Biochemist: The target is a MarR family transcriptional regulator from Acidobacteriota: MSAPVEVLSRLLWLRDTAALPDRALADQLGLEPTALAALVRSHPERFHESLVFPLTAEERQKIPDAPVLAFTEAGAALLTGLLPEKEPALLGLLPAFAEARHVLTSQAELSARLAALEQKLEMVISALQGEAEEDAHPEHRIGFVAEDLPKGLKAKQRIAGKG

The starting minibinder is: SGESERKRRRYLRILERAFRRAFRQVRRRGRPSPLTAEEIRLAQEILILRAKDPNARIKLMALFFEAMRNLDNLEALERLARRFMRVARGA

Here is the predicted structure of the unmutated complex.
Amino acid sequence: MSAPVEVLSRLLWLRDTAALPDRALADQLGLEPTALAALVRSHPERFHESLVFPLTAEERQKIPDAPVLAFTEAGAALLTGLLPEKEPALLGLLPAFAEARHVLTSQAELSARLAALEQKLEMVISALQGEAEEDAHPEHRIGFVAEDLPKGLKAKQRIAGKG
Amino acid sequence: SGESERKRRRYLRILERAFRRAFRQVRRRGRPSPLTAEEIRLAQEILILRAKDPNARIKLMALFFEAMRNLDNLEALERLARRFMRVARGA
Repeated sequence: MSAPVEVLSRLLWLRDTAALPDRALADQLGLEPTALAALVRSHPERFHESLVFPLTAEERQKIPDAPVLAFTEAGAALLTGLLPEKEPALLGLLPAFAEARHVLTSQAELSARLAALEQKLEMVISALQGEAEEDAHPEHRIGFVAEDLPKGLKAKQRIAGKG
Repeated sequence: SGESERKRRRYLRILERAFRRAFRQVRRRGRPSPLTAEEIRLAQEILILRAKDPNARIKLMALFFEAMRNLDNLEALERLARRFMRVARGA
């Protein structure tokens, strides 16, 4: 598993922001969580409550295996920057936070995206019914198609329409 | 929200069937058809965006990307598919 995916899998939504558990940040840096806590305590002028915070008892009750400290993106980046030769960890941390922001928009902002995806899915389902009625064709593709459906998919849908 | 929940359950059924079809295709011919792969991708993306709990949304997205990095490892893909379904059903 790549570092950005590993970091993303451990992010939490807390206090209207994506936050990284202390244990997850420590793993990325090759440190113990107690070492992170010590670094935070030794730099109180840098680590404002908006960058790193302890979870409340209420928050801990809602989260399985809850962390002691959670780091925002800025807090995690700041901590990483205080450590010599740890800058490469940002290559896993920053893309993970960026990806989390992408999917944490409001439901209202997502409605047009959802409608478009749902429409595309119905087209694909229709095309698949036609393929199920044909013998296997030696034509094949490697893995998932990334983002856009090619013009070839539209042609396959017309072939599927024979069903 | 009753309509939204019915749609979510439908997409869950679609995804479950698509996973089963994909794994049959992999066992038979070594890879899923391009349309089956696209069906899975779209259903996963829809379910990620429809998840009401932001924490569930993050976990589903991470599972989606982990699967994309393991396309040649059937055992890993089967585990990830089961995990995705479990989280998505609970979301």

Structural biologist: All structures and effects on binding here are a model's predictions, not measurements.

Biochemist: Suppose we introduce A51V into the binder. What happens to binding?

Structural biologist: Predicted binding falls sharply. Binder A51 sits in a loop, only grazing target Q107, and with valine the model cannot place the binder reliably. The loop may not tolerate a branched side chain, but the contacts don't settle it.

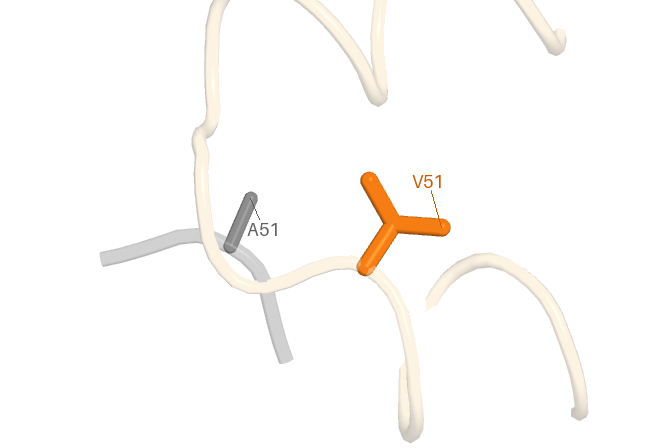
Close-up of A51V, with the old side chain gray, the new one orange, and no target residue (blue elsewhere) near enough to draw. These views use one predicted model apiece and draw its polar contacts as dashes; the description keeps to bonds found in a majority of the models.

Biochemist: Explain what R10A with S33Q does to binding.

Structural biologist: The pair is predicted to impair it. In the binder's first helix, R10 loses its salt bridge to target E122, while loop position 33 loses a faint touch on target E131. The binder shifts, and its L35 leaves target A127 and L128. The lost charge pairing may matter, but neither mutation is isolated.

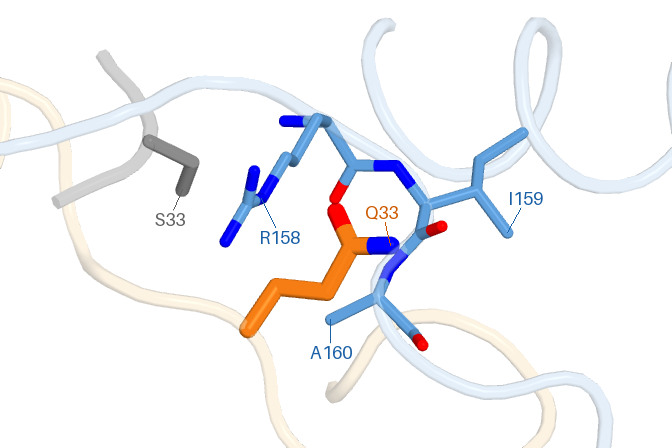
S33Q, with the old binder laid onto the new pose, near target R158, I159 and A160.

Biochemist: Would P54F with K59L bind better or worse than the baseline, still our starting design?

Structural biologist: Far worse, by prediction, with no dependable binding arrangement. In the binder's third helix, P54 rests against target W13, while K59 has no lasting contact. Replacing a compact, rigid proline could disturb that fit, though K59L may contribute.

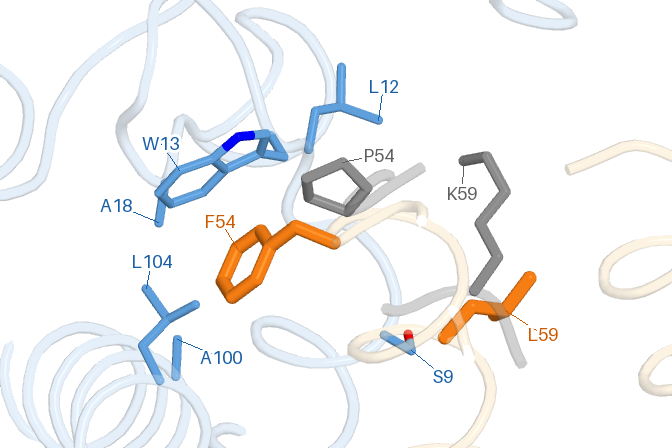
P54F and K59L with target S9, L12, W13 and L104.

Biochemist: Would R41V, R50F and E66N together leave it binding any differently?

Structural biologist: Yes, much more weakly in the model, which finds no convincing complex. Binder R41 has no stable partner, and E66 lies against target M1. R50, in the second helix, leans on target L114 and pairs with E118. Phenylalanine cannot make that salt bridge, which is one possible explanation.

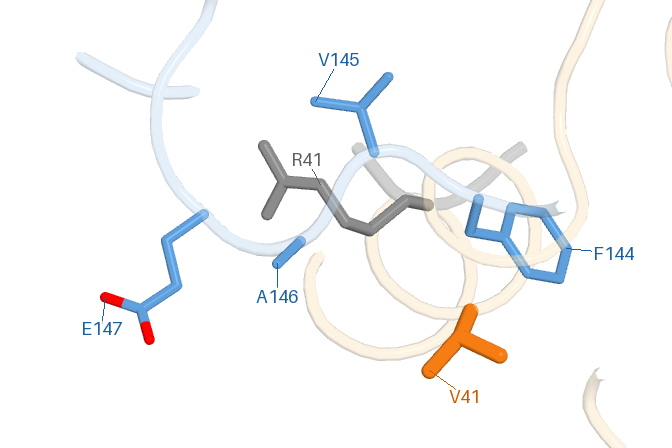
R41V, laid onto the earlier design's pose, near target F144, V145, A146 and E147.

Biochemist: True or false: I58T would favor binding.

Structural biologist: False; it is predicted to disfavor binding heavily, leaving the pose uncertain. Binder I58, in the third helix, nestles against target L8 and L104. Threonine is smaller and brings a hydroxyl, probably a poor match for those leucines.

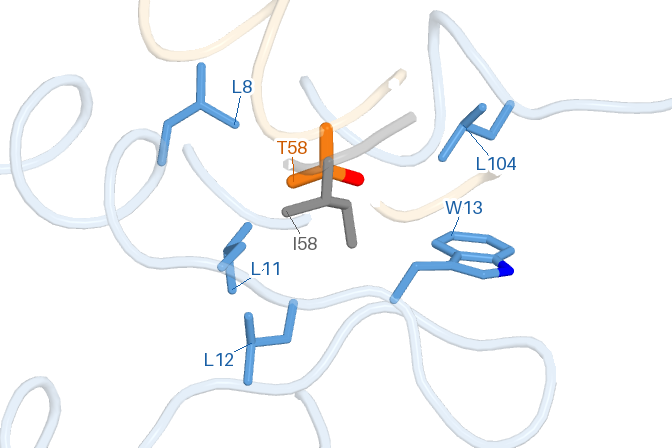
I58T with target L8, L11, L12, W13 and L104.

Biochemist: What happens if we introduce F65H?

Structural biologist: Predicted binding increases, making this the baseline. Binder F65, further along that helix, touches target V5, L8 and E99. Histidine gives up L8 but hydrogen-bonds to E99. That bond may help, although the binder also shifts, so the cause is uncertain.

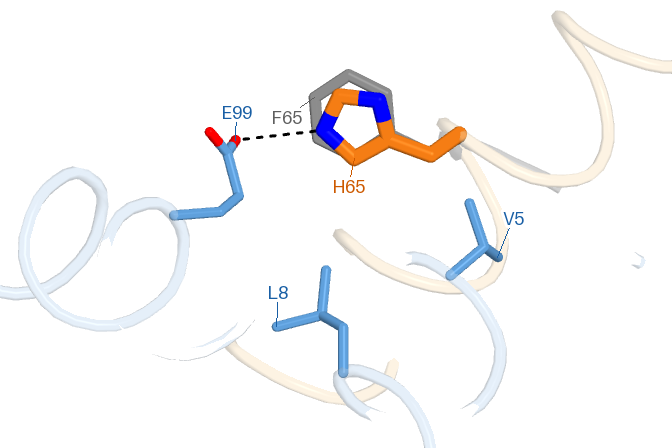
F65H with target V5, L8 and E99.

Biochemist: Explain what Q44M with M61R does.

Structural biologist: It enhances predicted binding, and both mutations carry forward. Binder position 44 has no lasting contact either way. In the third helix, R61 keeps methionine's packing on target L8 and V103 and adds a salt bridge to E99. The pose moves, bringing binder I48 onto V103. Arginine's long stem and charged tip seem suited to this mixed patch, though Q44M could share the credit.

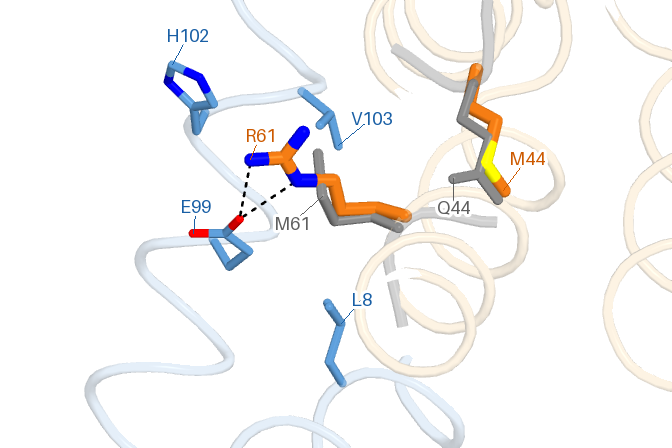
M61R and Q44M with target L8, E99, H102 and V103.

Biochemist: Would P54I with R61Y bind better or worse than this baseline?

Structural biologist: Much worse, the model suggests. Binder I54 keeps target W13 and adds L104. Y61 retains the packing but trades the E99 salt bridge for a hydrogen bond, while binder H65 loses its own bond to E99 and I48 leaves V103. Losing the charge or the proline could each be responsible.

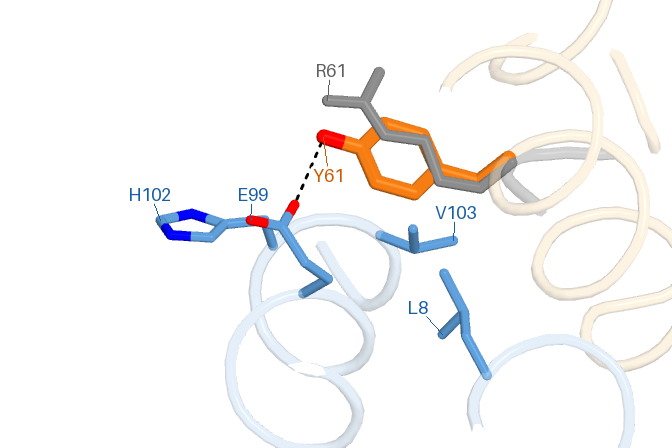
R61Y with target L8, E99, H102 and V103.

Biochemist: Would R21S, L49K and K59R together change binding?

Structural biologist: Yes, it is expected to be far weaker, with no trustworthy pose. Binder R21 and K59 only brush target L128 and S9, respectively. L49, in the second helix, lies against target L110, R113 and L114. Lysine would put positive charge beside leucines and an arginine, making it a suspect, though it isn't isolated.

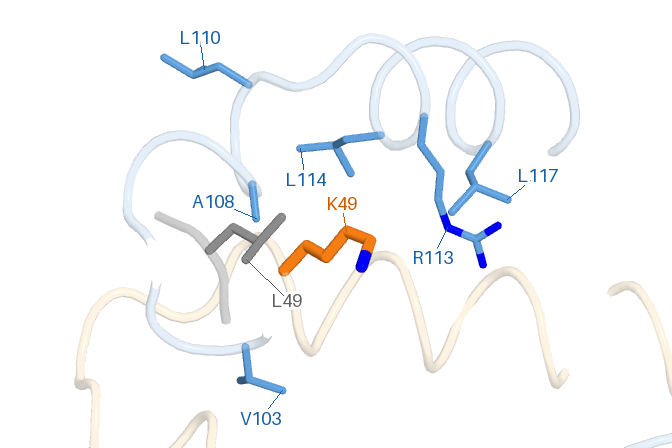
L49K with target V103, L110, R113, L114 and L117.

Biochemist: True or false: R17K with H65F would favor binding.

Structural biologist: False; predicted binding is essentially unaffected, so the baseline stays. Binder position 17, in the first helix, holds no target contact with either residue. F65 regains target L8 and surrenders the E99 hydrogen bond.

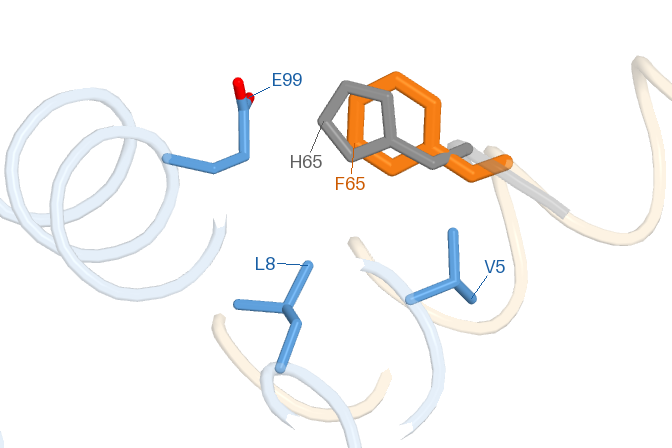
H65F with target V5, L8 and E99.

Biochemist: And what happens with H65F alone?

Structural biologist: Computed binding stays put, and we keep histidine. The same exchange occurs, so histidine's earlier advantage seems to depend on its surroundings. Perhaps its bond matters less now that binder R61 engages target E99.

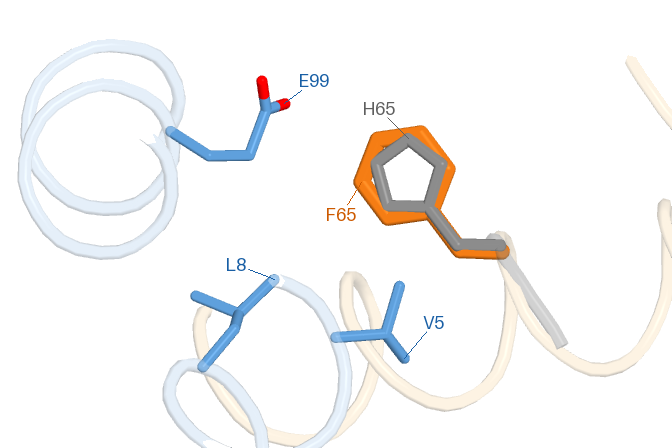
H65F alone, beside target V5, L8 and E99.

Biochemist: Explain what I58S does to binding.

Structural biologist: It severely impairs predicted binding. Binder I58 fits among target L8, L11 and L104, and serine holds none of them. The binder shifts, and its P54 and N55 lose their packing and backbone hydrogen bond at target W13. Together with the threonine result, this suggests a hydrophobic anchor.

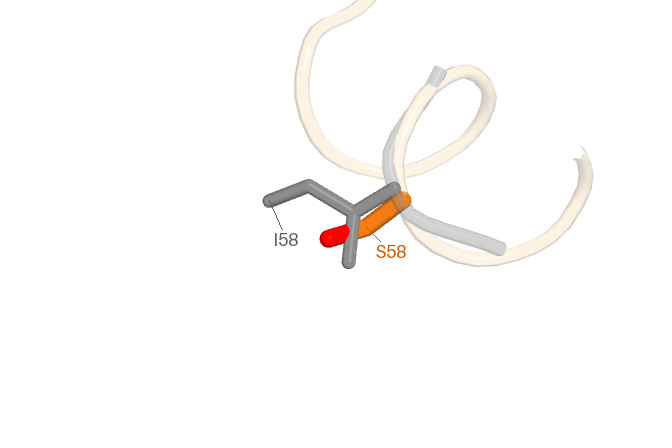
I58S, with the old binder laid onto the new pose and no target residue near enough to draw.

Biochemist: Would R69E bind better or worse?

Structural biologist: Neither; the prediction is about the same, so it isn't kept. Binder R69 only skims target S2, and glutamate skims M1, S2 and V5. Such a peripheral position apparently accepts either charge.

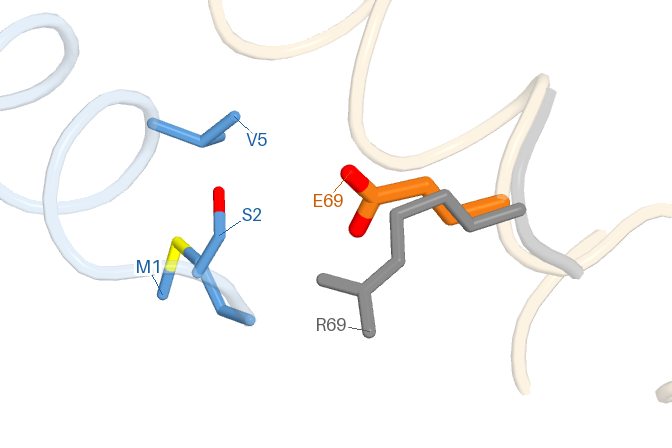
R69E with target M1, S2 and V5.

Biochemist: Would R28Q, L35T and E39K together leave it binding differently?

Structural biologist: Yes, more weakly in the model, with a shifted pose. Binder position 28 stays free of lasting contacts. In the second helix, T35 keeps target L128 but loses A127, while K39 adds L121 to its L128 contact. Reduced hydrophobic cover or the charge reversal might be the cost.

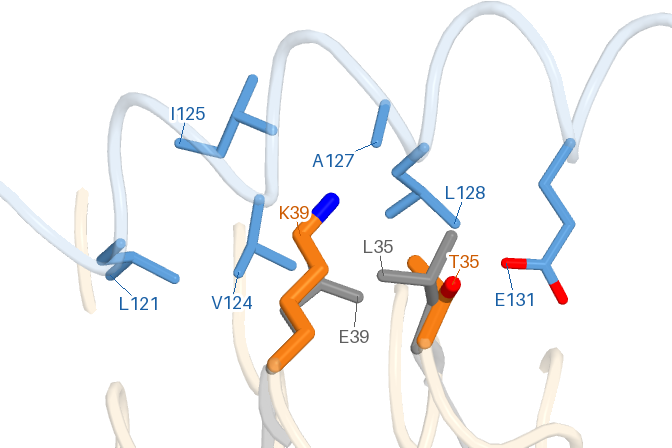
L35T and E39K with target L121, V124, A127 and L128.

Biochemist: True or false: L35I would favor binding.

Structural biologist: False; modelled binding hardly moves, and leucine stays. Binder I35 keeps target A127 and L128 and adds V124. Either hydrophobic side chain seems adequate there.

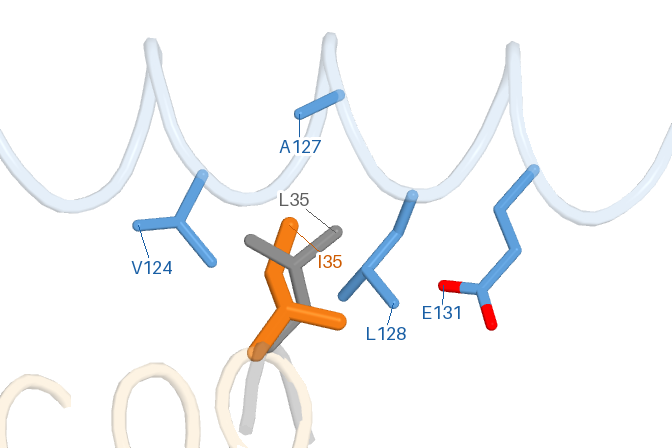
L35I with target V124, A127, L128 and E131.

Biochemist: Suppose we combine H65F, A67V and R69E. What happens?

Structural biologist: Predicted binding increases, and this becomes the baseline. Binder F65 again swaps the E99 hydrogen bond for packing on target L8, E69 grazes S2 and V5, and position 67 has no steady contact before or after. H65F and R69E are each neutral alone, so A67V or the combination may be responsible; the contacts don't explain it.

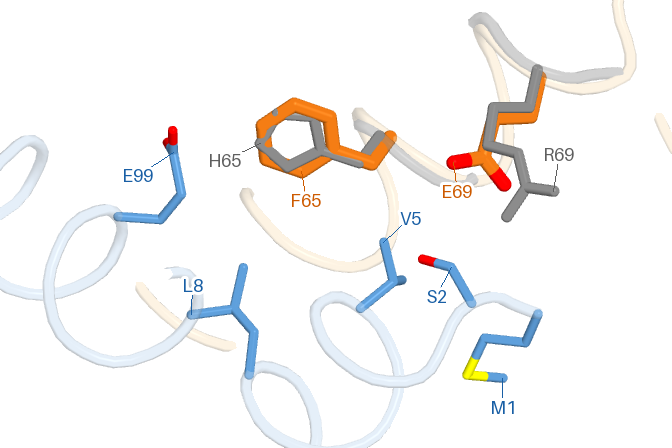
H65F and R69E with target M1, S2, V5, L8 and E99.

Biochemist: Explain what F65W does.

Structural biologist: It leaves predicted binding essentially unchanged, so phenylalanine remains. Like histidine, tryptophan touches target V5 and donates a hydrogen bond to E99 but misses L8. The two interactions appear roughly interchangeable here.

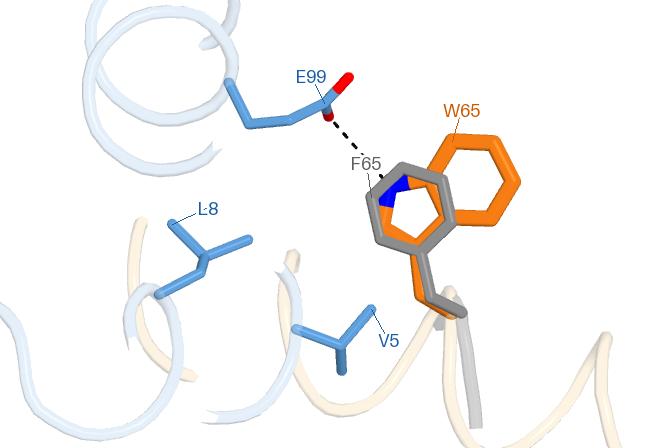
F65W with target V5, L8 and E99.

Biochemist: Would E39M bind better or worse?

Structural biologist: About the same, by prediction, so it isn't adopted. Binder E39 and M39 both lie against target L121 and L128, suggesting that glutamate's aliphatic stem already supplies enough packing.

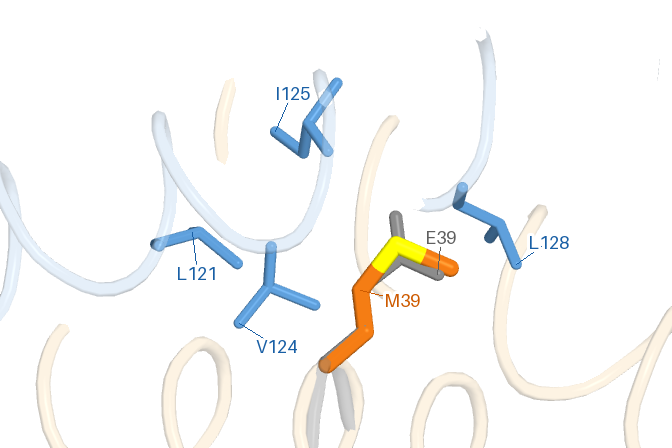
E39M with target L121, V124, I125 and L128.

Biochemist: Which design is best overall?

Structural biologist: The one carrying Q44M, M61R, A67V and R69E, with F65 restored. It is predicted to bind far better than the start, through a confidently modelled interface: SGESERKRRRYLRILERAFRRAFRQVRRRGRPSPLTAEEIRLAMEILILRAKDPNARIKLRALFFEVMENLDNLEALERLARRFMRVARGA

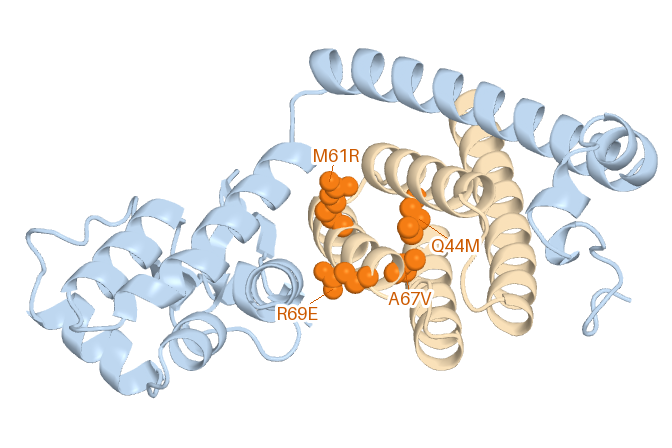
The final complex, with the target pale blue, the binder pale orange, and side chains differing from the start as orange spheres.

Biochemist: What does this target want from a binder?

Structural biologist: The predictions favor hydrophobic packing on two surfaces, flanked by salt bridges. On one, binder I58 sits among target L8, L11 and L104, with P54 and N55 at W13, R61 pairing with E99, and an aromatic ring at 65 covering V5. On the other, binder L35, L42, I46 and L49 follow the target helix from L110 to L128, while R10 and R50 pair with its E122 and E118.

Binder position 35 accepts leucine or isoleucine, 39 glutamate or methionine, and 69 either charge. The predictions most clearly disfavor small polar residues at 58 and valine at 51. Less certainly, since these come from combined mutations, they argue against charge at 49, threonine at 35, replacing P54, or removing the arginines at 10, 50 and 61.